Single-residue changes in a nanobody modelled against an anaerobic ribonucleotide reductase activating protein

The target was the anaerobic ribonucleoside-triphosphate reductase activating protein of a Bacteroidia bacterium, or possibly one domain of it: MLKYTSFEIVFQEVPDEVTLAFSISNCPHRCINCHSAYLRDDVGIELTQLVITKLLDKYSGEVSCVCFMGGDANKDDLFDMASFVKQIGLRTAWYSGDNNISDDKFLSVFDYIKVGEYIEKLGGLKQKTTNQRLYKITDMQLEDMTYKFWEHI

The starting binder was a nanobody (VHH) of 126 residues: QVQLVESGGGLVQAGGSLRLSCAVSGRIFSNRVLGWFRQAPGKEREFVATIVWRSGYTLYADSVKGRFTISRDTAKNMVFLQMNSLKIEDTALYYCAVPLLLALVNPNDLDLVLYWGQGTQVTVSS

The site comprised two helical stretches of the target, Q49 to D57 and F84 to I88, and the loops that follow them. At the start, binder CDR3 lay along the first stretch, with L100, L101, L102 and V105 covering target Q49, L50, T53, L56 and D57. The backbone of L101 and L102 hydrogen-bonded to target D57. The second stretch was met by L104 of CDR3 and by V52, S55 and Y57 of CDR2, while binder R54 lay near the like-charged target R91.

All structures and binding outcomes here are computed predictions, with no measured affinity behind them. Residues are numbered sequentially along each chain, without an antibody numbering scheme. Each trial made one change to the template, meaning the best design up to that point.

Trial 1. The change N106L was made in CDR3, where the asparagine only grazed target L50. The predicted effect on affinity was beneficial, and the variant became the template. The new leucine packed against L50, and binder L102 gained a contact with target K54. A nonpolar side chain probably suited L50 better than an amide, which gives up favorable interactions with water when placed against a hydrocarbon surface.

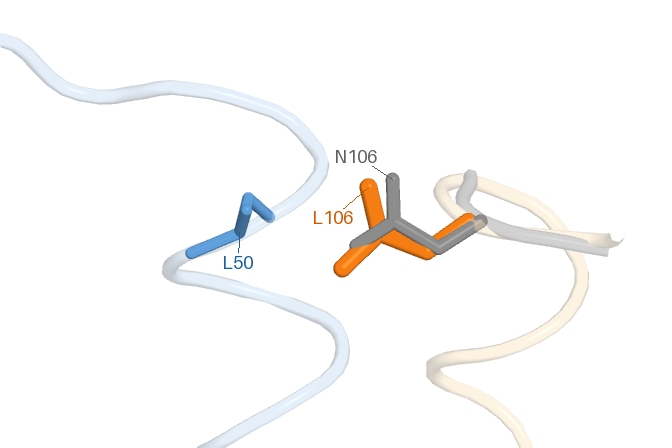
N106L beside target L50, with the old side chain in gray, the new one in orange and the target in blue, as in all the close-ups. Throughout, dashed lines are the polar contacts of just the one model drawn; the text counts only contacts that most of the models share.

Trial 2. Y57N replaced a CDR2 tyrosine that rested on target Q87. Taken alone, the variant was predicted to bind less tightly than the template and was set aside. The asparagine still reached Q87, so the loss was not simply one of contact. A small amide may have covered the glutamine less effectively than the broad face of a ring.

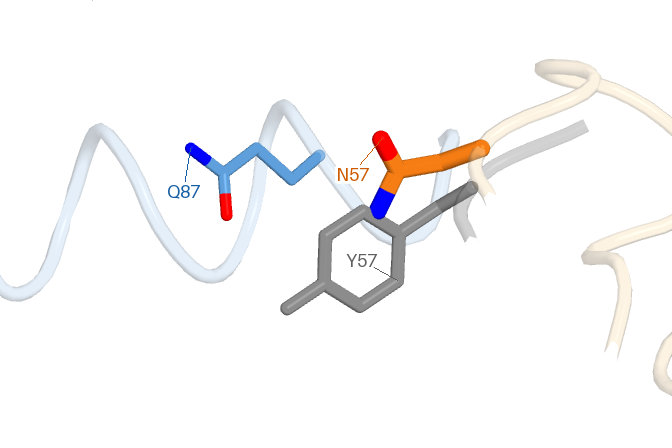
Close-up of Y57N with target Q87.

Trial 3. Y57H exchanged the same tyrosine, again lying against target Q87, for histidine. The computed reading was that affinity probably did not differ, so the tyrosine stayed. Histidine also packed on Q87. Together with trial 2, this suggested that a flat aromatic ring was the useful feature and that the tyrosine hydroxyl was dispensable.

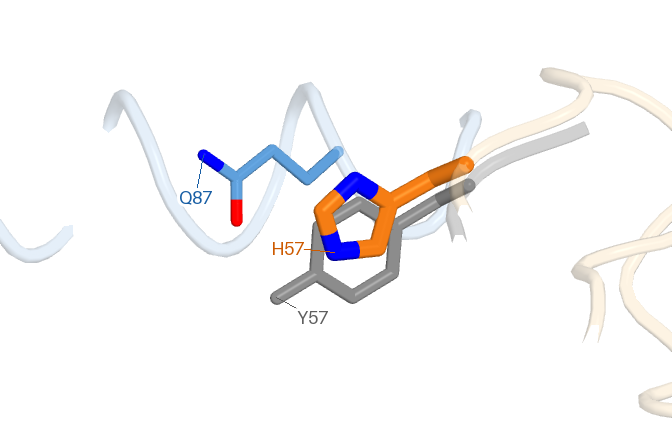
Close-up of Y57H with target Q87.

Trial 4. S30N altered a CDR1 serine that had no consistent contact with the target. Carrying S30N, the binder was predicted to be essentially unchanged in binding, and the template was retained. The asparagine found no lasting partner either. Exchanging one small polar residue for another outside the contact surface presumably left little to gain or lose.

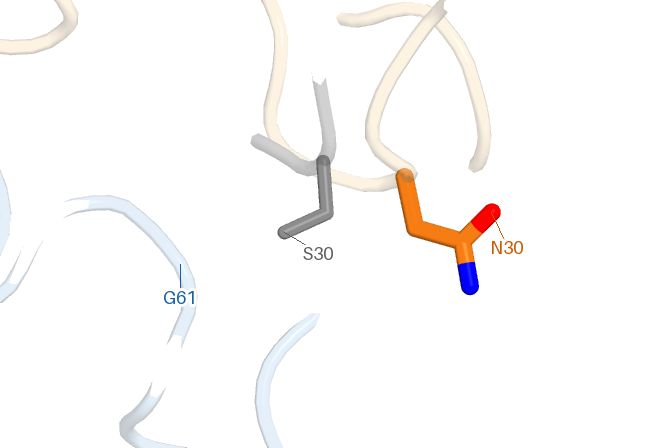
Close-up of S30N with target G61.

Trial 5. V52F put phenylalanine in place of a CDR2 valine that packed against target I88. The expected effect on affinity was detrimental, and the change was dropped. The ring touched both Q87 and I88, and binder F29, N31 and L101 gained contacts with target G61, L90 and D57, respectively. Binder L102, however, lost its packing on target T53. These scattered shifts suggested that the larger side chain was accommodated by moving the binder into a less favorable fit, despite the added contacts.

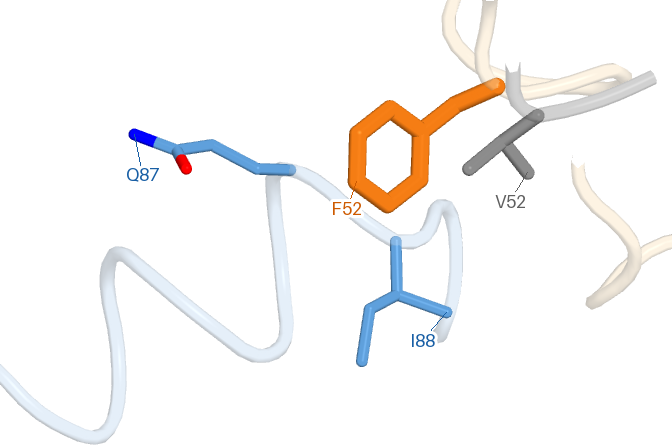
Close-up of V52F with target Q87 and I88.

Trial 6. L101I changed a CDR3 leucine that packed on target T53 and L56 and hydrogen-bonded through its backbone to D57. By prediction, this variant may well bind as tightly as the template, which kept its leucine. Isoleucine preserved all of those interactions and also packed on D57. Elsewhere, binder F29 reached target G61 and binder V105 reached target T53. The two isomers are alike in size and hydrophobicity, and either appeared able to cover this part of the helix.

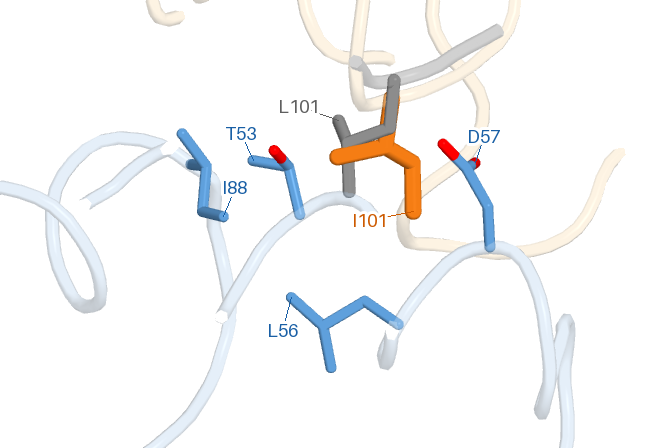
Close-up of L101I with target T53, L56, D57 and I88.

Trial 7. R54I removed a positive charge from CDR2, at an arginine that in the template made only marginal contact with target G89. The prediction pointed to no real difference in affinity, and the change was not adopted. Isoleucine likewise just brushed G89. Although the arginine had been near target R91 in the starting model, any relief of repulsion was apparently too small to matter or was offset by something else.

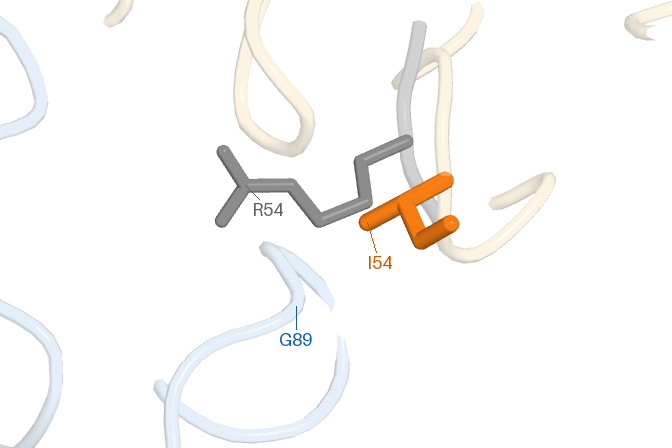
Close-up of R54I with target G89.

Trial 8. V105I added a methylene group to a CDR3 valine that sat against target Q49 and L50. With this change, modelled binding was about the same as that of the template, so valine was kept. Isoleucine held on to Q49 but packed on target F84 instead of L50. Binder L102 also lost its packing on T53, and binder L106 its packing on L50. The longer side chain seemed to redistribute the nonpolar contact without a net benefit.

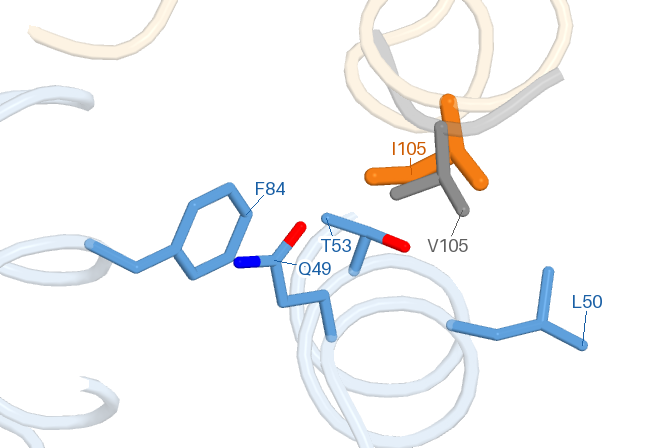
Close-up of V105I with target Q49, L50, T53 and F84.

Trial 9. V105P substituted proline for the same valine, which packed on target Q49 and L50. The predicted effect on affinity was strongly detrimental, and the variant was discarded. The binder could no longer be placed on the target with confidence, so no new contacts could be assigned. Proline restricts backbone rotation and lacks an amide hydrogen. Since isoleucine had been tolerated here, a disturbance of the CDR3 backbone was a plausible cause.

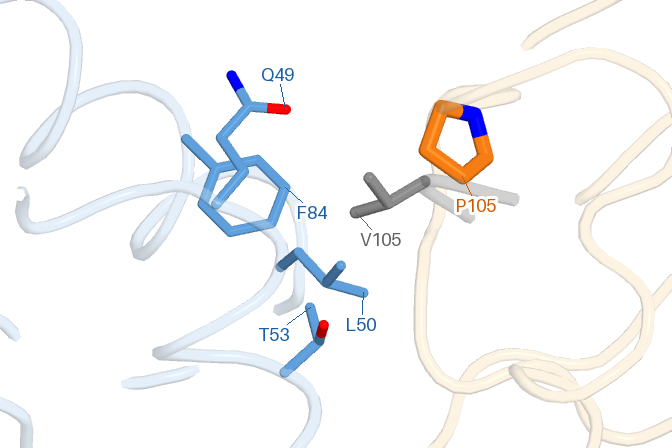
Close-up of V105P with target Q49, L50, T53 and F84.

Trial 10. V52K introduced lysine at the CDR2 valine that lay on target I88. On its own, the change was expected to make binding far weaker than that of the template, and it was not kept. The modelling gave no reliable arrangement of the complex. As with phenylalanine, the side chain may have been too large for the space beside I88. The cost of bringing a charge against a nonpolar residue could explain why lysine fared worse still.

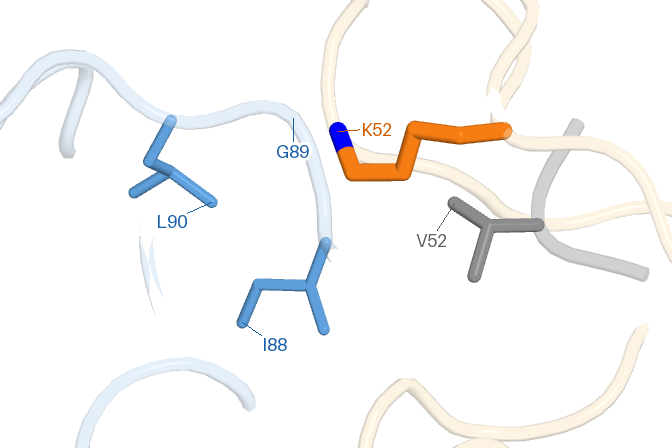
Close-up of V52K with target I88, G89 and L90.

Trial 11. N31W placed tryptophan in CDR1, where the asparagine lightly touched target G61 and I88. The computed outcome was probably no real change in affinity, and the template stood. The indole packed on target G61 and L90, so there was evidently room for a large ring near these loops. The contacts did not explain why the extra packing brought no gain.

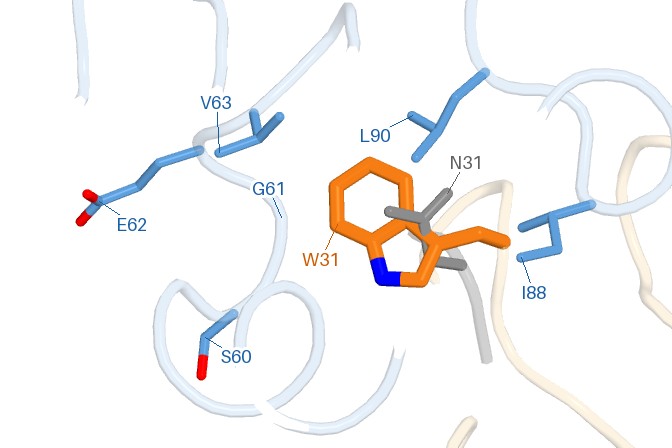
Close-up of N31W with target S60, G61, E62, V63, I88 and L90.

Trial 12. L102S replaced a CDR3 leucine that packed on target L50, T53 and K54 and made a backbone hydrogen bond to D57. Carrying L102S, the binder was improved in predicted binding, and it became the new template. Serine gave up the packing on L50 and K54 but retained both the T53 contact and the backbone bond. It also added a side-chain hydrogen bond to D57. A hydroxyl is a good donor to a carboxylate, and this well-placed polar interaction probably outweighed the lost nonpolar surface.

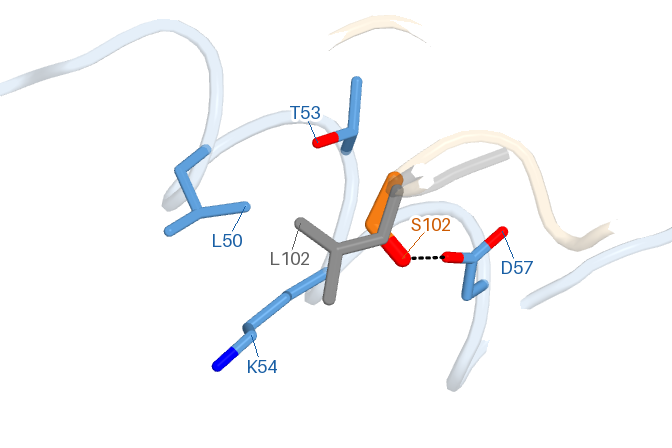
Close-up of L102S with target L50, T53, K54 and D57.

Trial 13. L101H put histidine at the CDR3 leucine that covered target T53 and L56 and bonded through its backbone to D57. The modelled effect on affinity was severely detrimental, and leucine was retained. No trustworthy binding pose emerged. Given that isoleucine had been accepted, the patch around L56 probably required an aliphatic side chain. A rigid, polar imidazole may have fitted poorly and thereby unsettled the neighboring hydrogen bonds to D57.

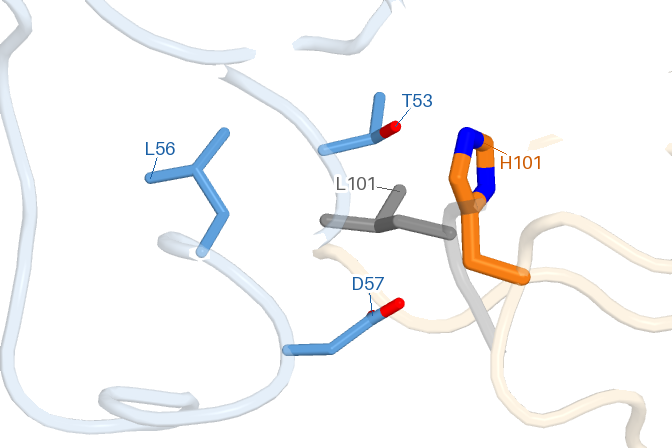
L101H with target T53, L56 and D57, the variant laid onto the pose of the earlier design.

Trial 14. L106I changed the CDR3 leucine introduced in trial 1, which packed on target L50. Taken alone, the variant was predicted to bind about as tightly as the template and did not replace it. Isoleucine packed on L50 as well. With asparagine the poorer residue here, the position appeared to depend on nonpolar character more than on where the side chain branched.

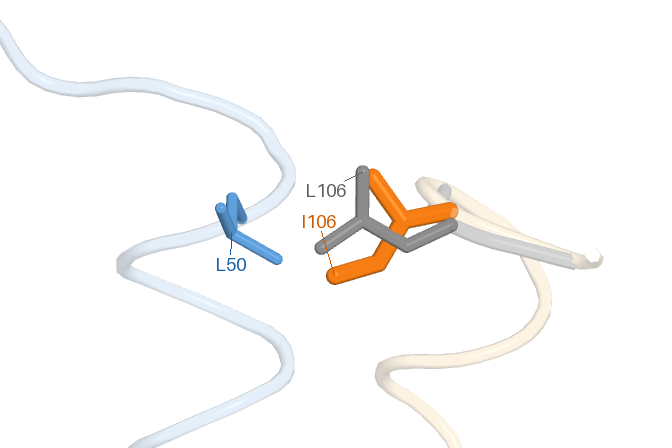
Close-up of L106I with target L50.

Trial 15. S30H installed histidine at the CDR1 serine, which still had no regular partner on the target. The prediction indicated little or no difference in affinity, so serine remained. Histidine extended far enough to skim target G61, V63 and G89. Such light contacts probably contributed little, in keeping with the neutral result for asparagine at this peripheral position.

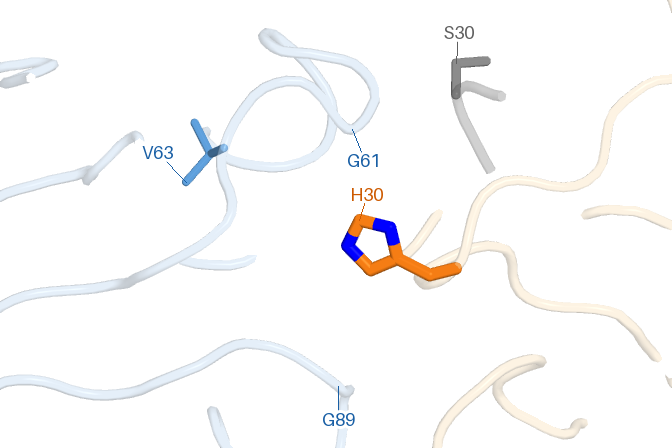
S30H with target G61, V63 and G89, the old binder laid onto the new pose.

Trial 16. P99L replaced a proline near the start of CDR3 that made no sustained contact with the target. With P99L, the binder was predicted to bind better than the template, and the change was adopted. The leucine did not engage the target either, but contacts shifted elsewhere. Binder R54 packed on target G89, and binder S55 gained a hydrogen bond to the backbone of target I88. Binder S102 exchanged its packing on T53 for a hydrogen bond, while binder L104 lost its packing on I88. The benefit was therefore probably indirect, perhaps because removing the proline let CDR3 and the adjacent CDR2 settle differently against the site.

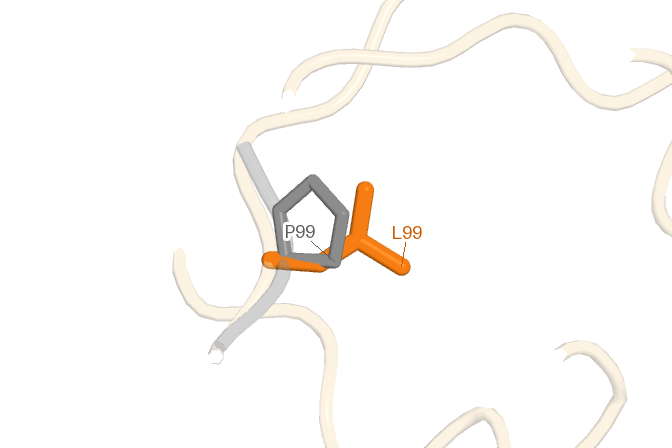
Close-up of P99L, with no target residue near enough to be drawn.

The best design overall combined P99L, L102S and N106L. It was predicted to bind far better than the starting nanobody, and its interface was modelled with confidence. Its sequence was: QVQLVESGGGLVQAGGSLRLSCAVSGRIFSNRVLGWFRQAPGKEREFVATIVWRSGYTLYADSVKGRFTISRDTAKNMVFLQMNSLKIEDTALYYCAVLLLSALVLPNDLDLVLYWGQGTQVTVSS

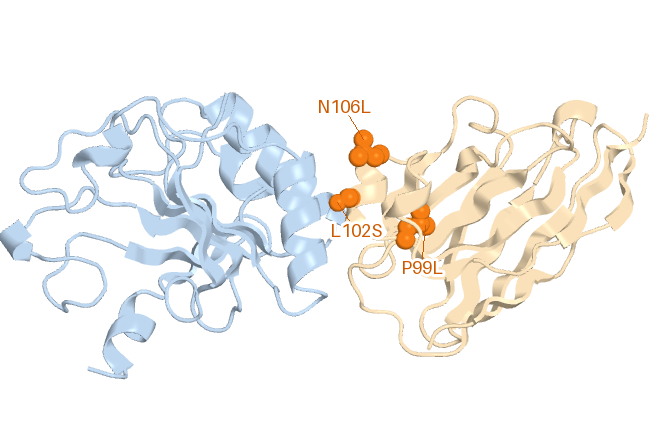
The whole final complex, with the target in pale blue, the binder in pale orange and the side chains that differ from the start as orange spheres.

The predictions favored a binder whose CDR3 matched the mixed chemistry of the target helix from Q49 to D57. Target D57 appeared to be the polar anchor, accepting hydrogen bonds from the backbone of binder residues 101 and 102 while L100 packed against it. Serine was preferred to leucine at 102, and in the final model it also bonded to target T53 and the backbone of K54. Around this anchor, aliphatic side chains were favored: leucine or isoleucine at 101 against target T53 and L56, valine or isoleucine at 105 near Q49, and leucine or isoleucine at 106 against L50. Leucine was also preferred to proline at 99, outside the contact surface.

At the second helix, the predictions favored an aromatic ring at binder position 57 over target Q87, and the final model had S55 bonded to the backbone of Q87 and I88. Compact valine was the best residue tried at 52, although it was not among the final contacts. In CDR1, F29 finally rested on target S60 and N31 bonded to the backbone of target L56, but the changes tried at 30 and 31 brought no predicted gain, nor did isoleucine at 54 in CDR2. The residues to avoid, according to these predictions, were above all lysine at 52, histidine at 101 and proline at 105, followed by phenylalanine at 52 and asparagine at 57.